A surface that mixes acidic side chains with nonpolar ones asks two things of a binder: polar partners for the carboxylates, and a close fit over the greasy parts between them. The site considered here, on dynein light chain, has both, spread over helices and the chain's N-terminal strand. The binder is a nanobody, numbered sequentially rather than by an antibody scheme.

Target sequence: MSQVPIVKAFDMPEELKEEVFTVSLEAMENSMLEREIAATIKKELDKKCGKTWHVIVGKNFGSYVTHEKGCFIYYYIGSYAFLVFKSA

Starting nanobody: QVQLQESGGGLVQPGGSLRLSCAASGDVSSISIAGWYRQSPGKQRELVATITRRGLTLHVYSVKGRFTISRENAKNAWYLQMNSLKPEDTGVYYCHARLRSGQYSWGQGTQVTVSS

In silico complex, binder last:
Amino acid sequence: MSQVPIVKAFDMPEELKEEVFTVSLEAMENSMLEREIAATIKKELDKKCGKTWHVIVGKNFGSYVTHEKGCFIYYYIGSYAFLVFKSA
Amino acid sequence: QVQLQESGGGLVQPGGSLRLSCAASGDVSSISIAGWYRQSPGKQRELVATITRRGLTLHVYSVKGRFTISRENAKNAWYLQMNSLKPEDTGVYYCHARLRSGQYSWGQGTQVTVSS
């Protein structure tokens, strides 16, 4: 199944966005469960980019968060919405 | 260690097609995500498409419907079929692999030029 990420909002360098998309795709390959997808993305970003990342995966949710500069993205891949941000 | 080698680049007219190939050697079992990046003149290298071991694919919006990534695990190779090429697709195309360790491996790049 071919997917195209649709970015709704971001404060994130292009290189990091690309890493987030790649990790998201890997997580989706290994699970259809939103919580497991979120956990995989969070763990990979903490490992590669430093702590502390927060990830929400779902289909219909509102959000309002405080995030570190350059460490926020809200996007869709397929029917899933992803909220990914870093906060101390 | 994983080594990557691109092929298939060249000069093509707008509307034309090219197929890029990436051959992997070395510790190929460590590759979790395979893909293609490109670097257009005067711009930073950007993601084009990625593919997982099981064939789940992601393409960036600018190539949606025109480019297709595919992967042959038995040959340790992946491909980028590029159709309906436009001058803005001109650039150096790099295959890349994300390893299980979280590290990346990169090819040397192959030039794609779309010009009339």
């Amino acid at each position: 199944m071919s997917q195209v990420p649709i970015v709704k909002a971001f404060d994130m360098p292009e290189e990091l966005k690309e890493e987030v998309f790649t990790v998201s795709l890997e997580a989706m390959e290994n699970s259809m469960l939103e919580r497991e997808i979120a956990a995989t993305i969070k763990k990979e970003l903490d490992k590669k980019c430093g702590k502390t990342w927060h990830v929400i995966v779902g289909k219909n949710f509102g959000s309002y968060v405080t995030h570190e500069k350059g460490c926020f993205i809200y996007y869709y891949i397929g029917s899933y919405a992803f909220l990914v941000f870093k906060s101390a | 260690q994983v080594q990557l080698q691109e092929s298939g680049g060249g000069l093509v007219q707008p509307g034309g097609s090219l197929r890029l190939s990436c051959a992997a050697s070395g510790d190929v079992s460590s590759i979790s995500i395979a893909g293609w990046y490109r670097q257009s003149p005067g711009k930073q290298r950007e993601l084009v498409a990625t593919i997982t071991r099981r064939g789940l694919t992601l393409h960036v919006y600018s190539v949606k419907g025109r480019f297709t990534i595919s992967r042959e695990n038995a040959k340790n190779a992946w491909y980028l079929q590029m159709n309906s090429l436009k001058p803005e697709d001109t650039g150096v195309y790099y295959c890349h692999a994300r390893l299980r360790s979280g590290q990346y491996s990169w090819g040397q790049g192959t030039q794609v030029t779309v010009s009339s």

Nothing here is measured in a laboratory: every structure is predicted, and every effect is judged by computation.

At the start, the nanobody's CDR2 pairs its backbone with target M1 and Q3, while its L56 and L58 lie against target L25. CDR1 meets target T22 and E26, and R98 in CDR3 forms salt bridges to target E19, E26 and E44. Framework residues touch target V4 and E18. Each round changes the working design, the best so far, and is compared with it.

## Round 1: L56Y + L58Y

L56Y + L58Y ranks far worse. In CDR2, L56 covers target M1, L25, M28 and E29, and L58 covers target P5 and L25. With both tyrosines, the nanobody cannot be placed reliably. Large rings with polar tips may fit this mostly nonpolar patch poorly, though neither change is tested alone.

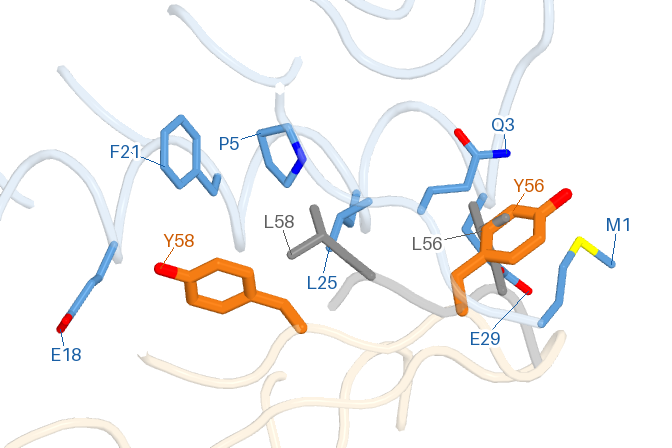
L56Y + L58Y near target M1, P5, L25 and E29, with old side chains gray, new ones orange and target residues blue. Each close-up shows one of several predicted models, with close polar atoms joined by dashes; the text follows the consensus of the predictions, so the two can differ.

## Round 2: S101Y

S101Y leaves the ranking about level. The CDR3 serine only grazes target K47, and the tyrosine finds no lasting partner, so its extra surface appears to go unused. The serine stays.

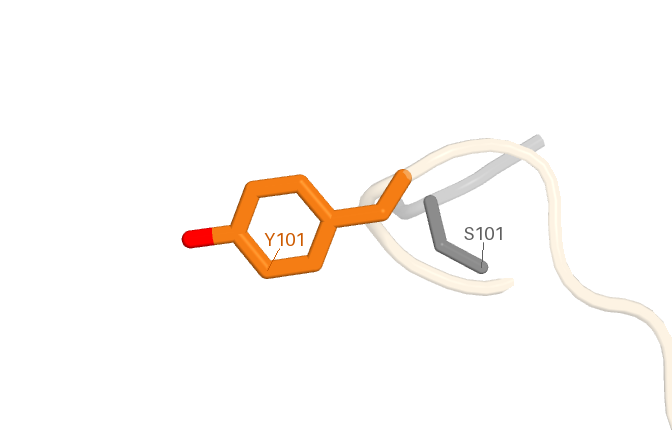
S101Y, with no target residue near enough to be drawn.

## Round 3: L58S + R98Y

With L58S + R98Y, the design ranks far worse. No dependable complex is predicted. Serine offers little to cover target P5 and L25, and tyrosine cannot replace the arginine's salt bridges. Either loss could be responsible.

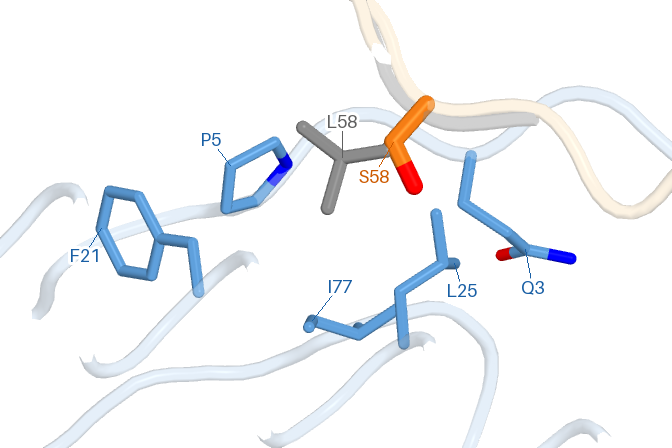
L58S laid onto the earlier design's pose, near target P5, F21, L25 and I77.

## Round 4: L56H

L56H is expected to hurt. Histidine gains a hydrogen bond to target E29 but gives up the leucine's contacts with target M1, L25 and M28. This single change suggests that nonpolar coverage is worth more here than an added polar bond.

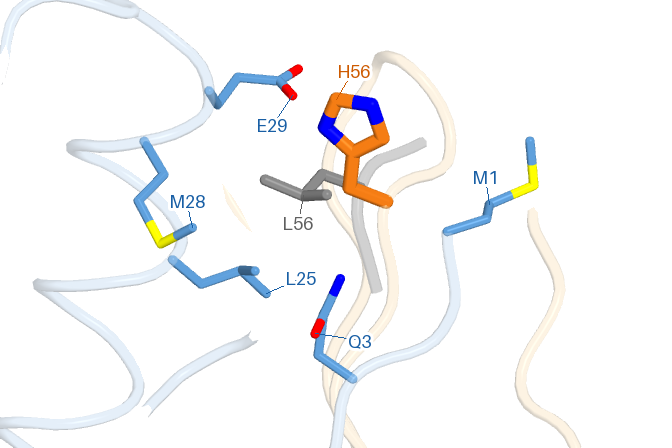
L56H beside target M1, L25, M28 and E29.

## Round 5: T52S + L58F

T52S + L58F ranks worse. In CDR2, serine keeps the threonine's hydrogen bond to target E29 but, lacking its methyl group, loses target L25. Phenylalanine retains target P5 and trades L25 for F21. Nanobody I33 now reaches target L25, apparently without making up for the two departures.

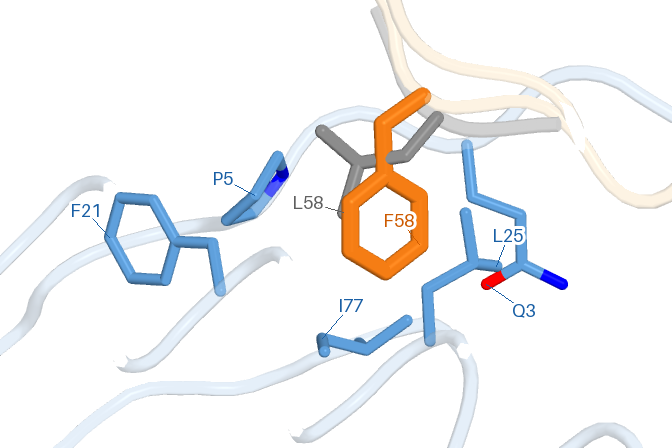
L58F among target P5, F21, L25 and I77.

## Round 6: T52S + L56Y

T52S + L56Y also lowers the ranking. Serine again leaves target L25, and tyrosine keeps only target E29 from the leucine's partners. Nanobody I33 picks up target L25 and L58 picks up target F21, but the lost coverage of the methionines and leucine probably weighs more.

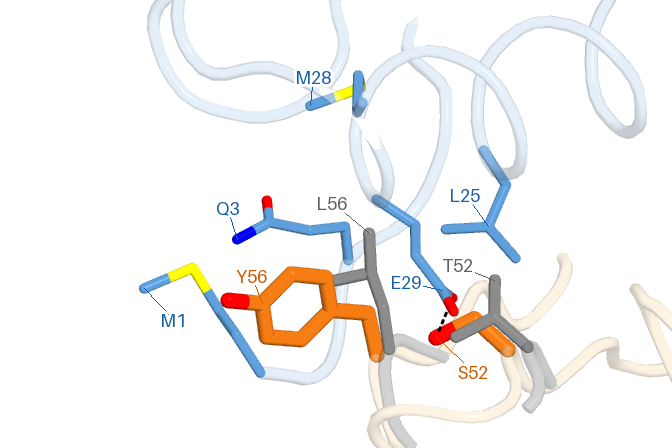
T52S + L56Y beside target M1, L25, M28 and E29.

## Round 7: R53V + T57R + Y104F

R53V + T57R + Y104F makes no appreciable difference and is not kept. In CDR2, V53 gains a backbone hydrogen bond to target E29, while R57 preserves the pairing with target M1 and Q3 and touches S2. In CDR3, F104 loses the tyrosine's hydrogen bond to target E19 and meets K48 instead. The changes may each be mild, or they may cancel.

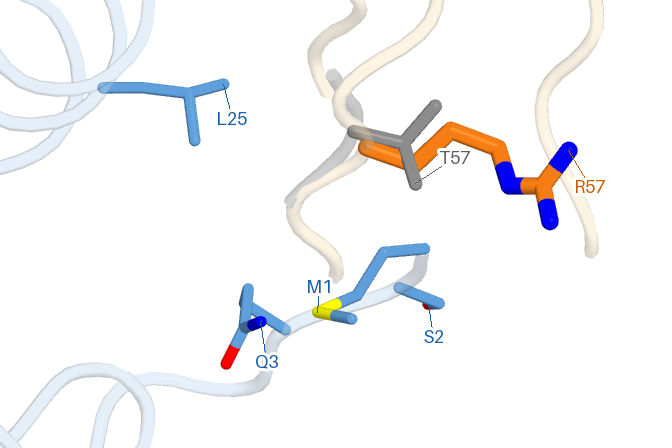
T57R alongside target M1, S2 and Q3.

## Round 8: T52N + R54S + S101E

T52N + R54S + S101E is expected to hurt. Asparagine still touches target L25 and E29, but its hydrogen bond moves from E29 to the L25 backbone. In CDR2, S54 falls almost out of contact with target E29, which the arginine held through its backbone, and E101 finds no steady partner. A looser hold on target E29 is a plausible cause.

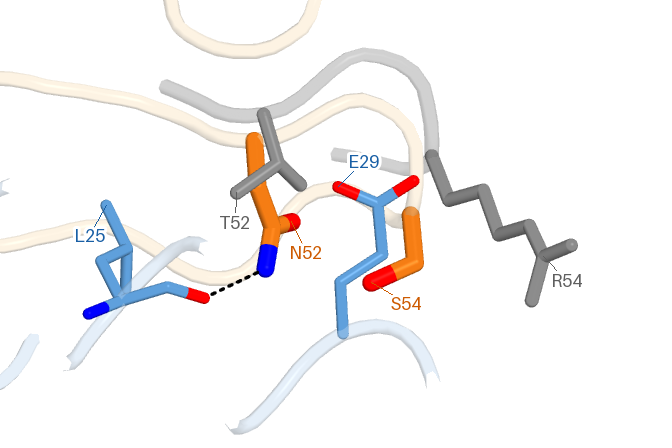
T52N + R54S next to target L25 and E29.

## Round 9: R53K + H59Y + G102W

R53K + H59Y + G102W ranks better and becomes the working design. K53 adds a backbone hydrogen bond to target E29. Y59, in CDR2, keeps the pairing with target Q3 and rests against S2 where histidine made a hydrogen bond.

The largest change in contacts is in CDR3. G102 offered only a backbone bond to target K48, whereas tryptophan lies against target E19, V23, E44, L45 and K48 and hydrogen-bonds to E44. A broad ring with an NH donor suits such a mixed surface, although this round cannot apportion the credit.

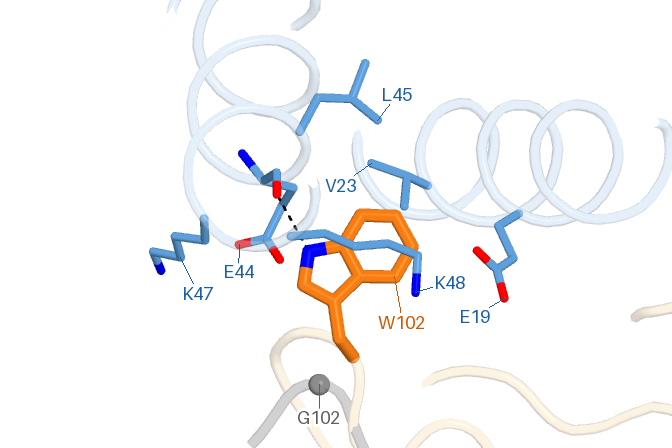
G102W among target E19, V23, E44, L45 and K48.

## Round 10: L58F + Y59L

L58F + Y59L ranks far worse. Phenylalanine keeps target P5 and L25 and adds Q3, F21 and I77, while L59 retains the tyrosine's contacts with target S2 and Q3. These contacts do not explain the drop, and they show that touching more residues need not mean fitting better.

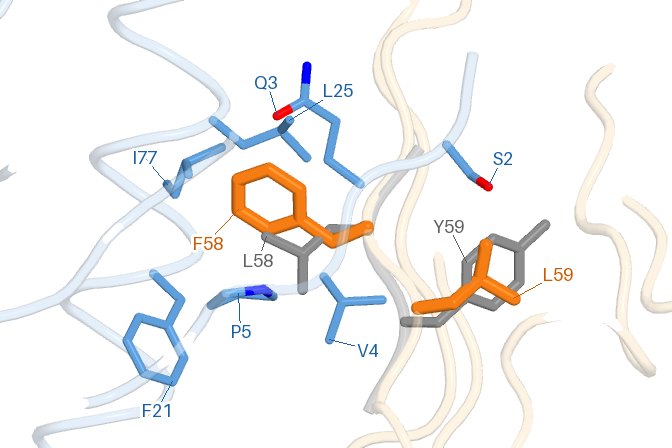
L58F + Y59L near target S2, Q3, P5, F21, L25 and I77.

## Round 11: W102Q

On its own, W102Q ranks worse. Glutamine still hydrogen-bonds to target E44 and touches K47, but the ring's contacts, including those with target V23 and L45, disappear. This isolates the tryptophan as a contributor and suggests that its broad surface supplies what a hydrogen bond alone cannot.

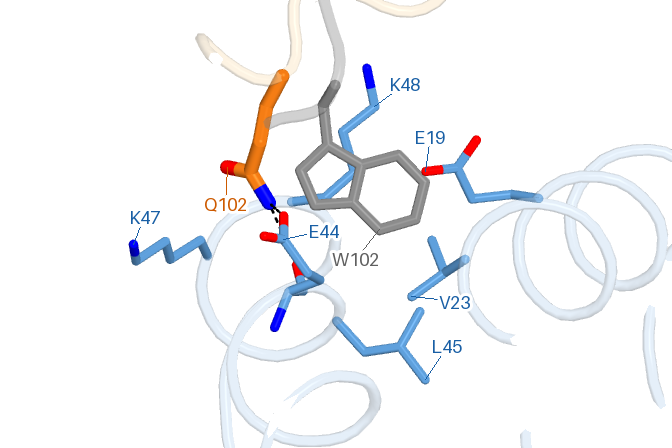
W102Q among target V23, E44, L45 and K47.

## Round 12: G55D + Y59N + S101N

G55D + Y59N + S101N is expected to hurt. In CDR2, D55 finds no partner and brings negative charge to a position near target E29. N59 keeps the pairing with target Q3 and hydrogen-bonds to S2. In the working design S101 now bonds to target E44, and asparagine loses that link. The added charge and the lost bond are both possible causes.

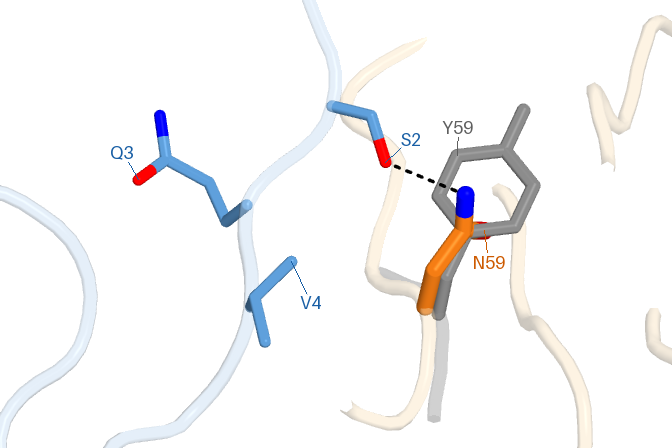
Y59N beside target S2, Q3 and V4.

## Round 13: I33D + Y59T

I33D + Y59T ranks about the same, so the working design stands. In CDR1, aspartate keeps the isoleucine's contact with target T22 but sits close to the like-charged E26. Nanobody S32, K53 and R98 lose their links to target E26, E29 and E44, respectively. Meanwhile T59 and T57 gain hydrogen bonds to target S2, which may offset those losses.

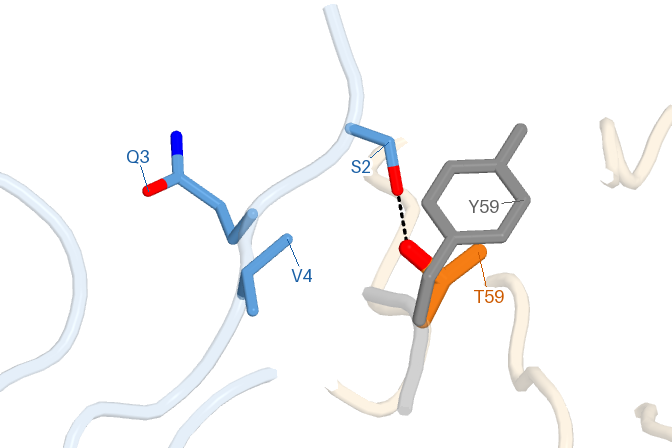
Y59T beside target S2, Q3 and V4.

## Round 14: Y59L + R98K + Y104R

The ranking falls with Y59L + R98K + Y104R. L59 again preserves the strand contacts, and R104 forms a salt bridge to target E19, which the tyrosine by now hardly reaches. However, K98 bridges only to target E26, where arginine also held E44, and W102 loses target L45 and its bond to the E44 backbone. Arginine's wider charged group may help organize this area, but that change is not isolated.

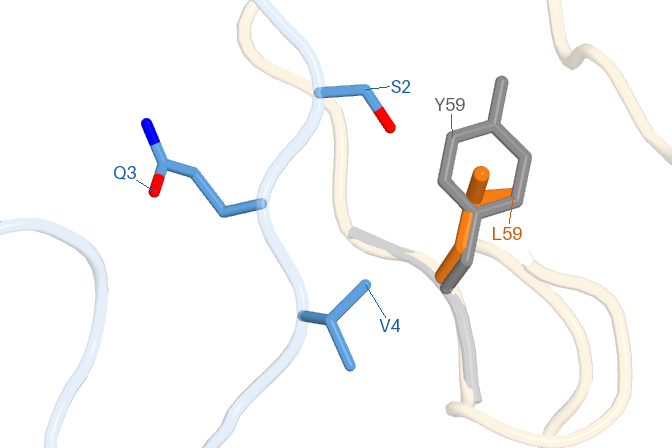
Y59L beside target S2, Q3 and V4.

## Round 15: L56S + L58D

L56S + L58D ranks far worse. The prediction no longer settles on a trustworthy arrangement. Both leucines that cover target L25 give way to short polar side chains, one of them charged, which probably leaves the nonpolar patch without a suitable partner.

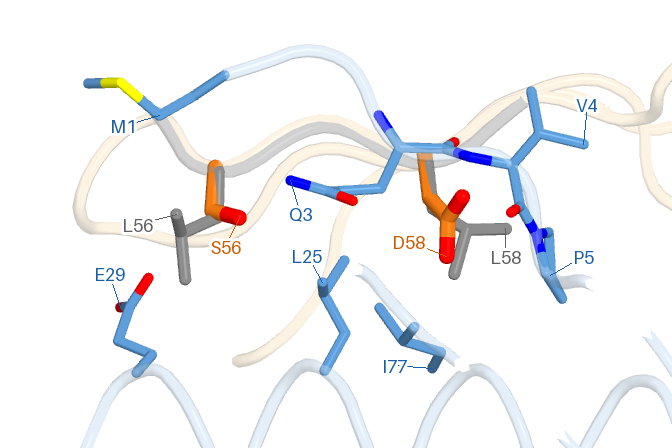
L56S + L58D laid onto the earlier design's pose, near target M1, P5, L25 and E29.

## Round 16: T52N + T57Y

T52N + T57Y brings a large drop in rank. Asparagine again swaps the hydrogen bond to target E29 for one to the L25 backbone, and nanobody R54 loses its backbone bond to E29. Y57 touches and hydrogen-bonds to target M1 and S2, but the backbone pairing with M1 and Q3 is gone. Bulk alone is an unlikely explanation, since R57 kept that pairing, so the disturbed strand and weaker hold on E29 are better candidates.

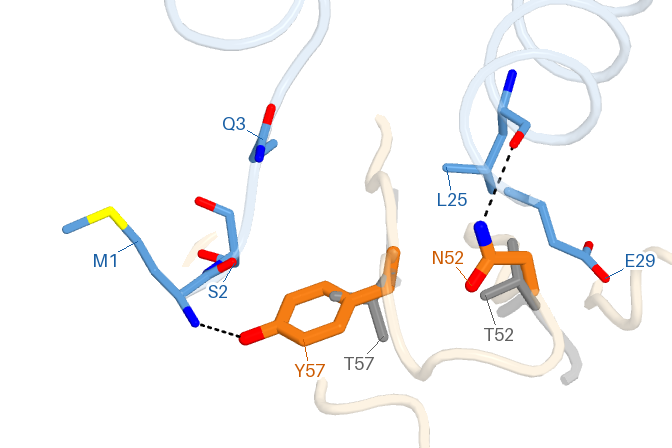
T52N + T57Y near target M1, S2, Q3, L25 and E29.

## Round 17: R54S + T57A

R54S + T57A is expected to help and is carried forward. Serine gives up the arginine's packing against target E29 but hydrogen-bonds to it through both backbone and side chain. Alanine preserves the pairing with target M1 and Q3 and touches S2, while nanobody L58 gains target I77. Smaller side chains may let CDR2 settle closer. In round 8, S54 made no such bonds, so its value may depend on neighbors such as T52.

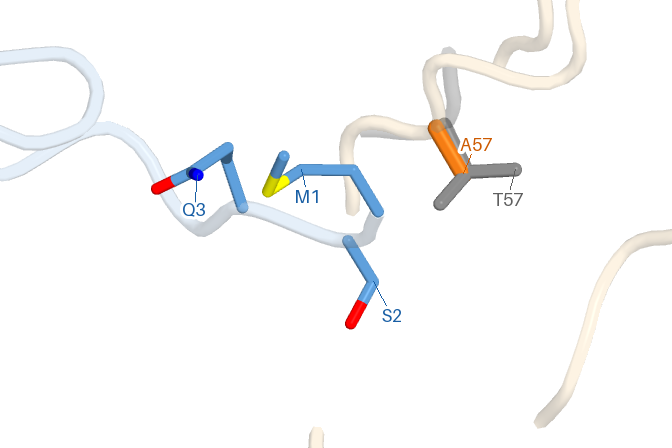
T57A alongside target M1, S2 and Q3.

## Round 18: T50E

T50E ranks better and is kept. The CDR2 threonine scarcely reaches target T22 and L25, whereas glutamate lies against both and hydrogen-bonds to T22. An acid may seem a poor match for this acidic target, but its local partners are uncharged. The longer chain probably bridges a gap and delivers an acceptor to the target's hydroxyl.

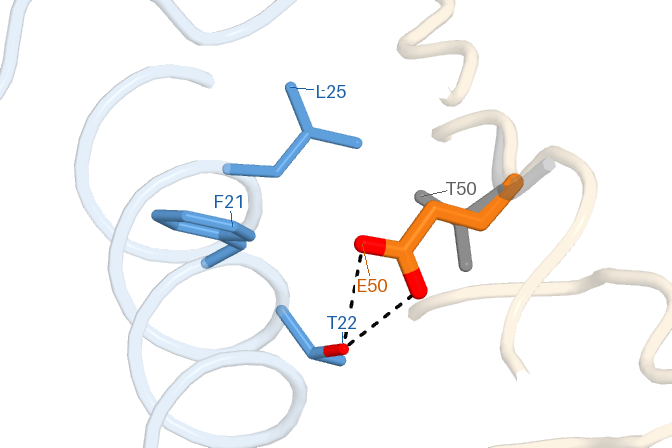
T50E beside target F21, T22 and L25.

## What the predictions favor

The best design carries T50E + R53K + R54S + T57A + H59Y + G102W. It ranks far better than the start, and its interface is predicted with confidence.

Final nanobody: QVQLQESGGGLVQPGGSLRLSCAASGDVSSISIAGWYRQSPGKQRELVAEITKSGLALYVYSVKGRFTISRENAKNAWYLQMNSLKPEDTGVYYCHARLRSWQYSWGQGTQVTVSS

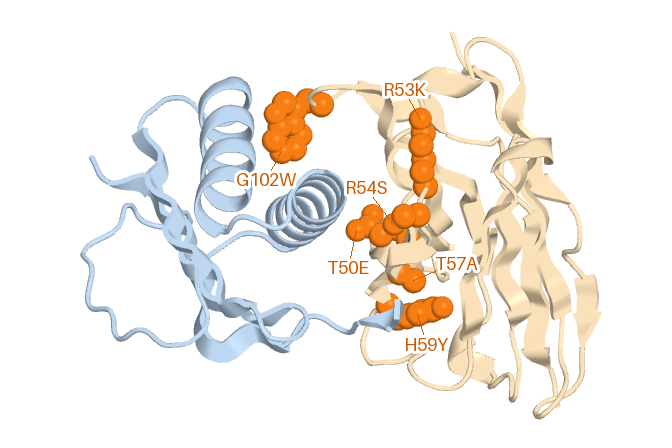
The whole final complex, with the target pale blue, the nanobody pale orange and side chains that differ from the start as orange spheres.

The predictions favor leucines at nanobody positions 56 and 58, covering target M1, P5, L25, M28 and I77. Every variant with an aromatic or polar replacement there ranks worse, although only L56H is tested alone. Beside them, T52 combines a methyl group for target L25 with a hydroxyl for E29, and E50 supplies reach and an acceptor for target T22.

Along the target's N-terminal strand, the preference is for intact backbone pairing through nanobody positions 57 and 59. Alanine and tyrosine serve in the best design, though several side chains preserve the pairing. A small donor at 54 can help hold target E29.

In CDR3, the predictions favor tryptophan at 102 for the surface around target V23, E44 and L45, with R98 bridging to target E26 and E44 and S101 bonding to E44. They weigh against trading nonpolar coverage for a lone hydrogen bond, disturbing the strand pairing, or loosening the hold on target E29.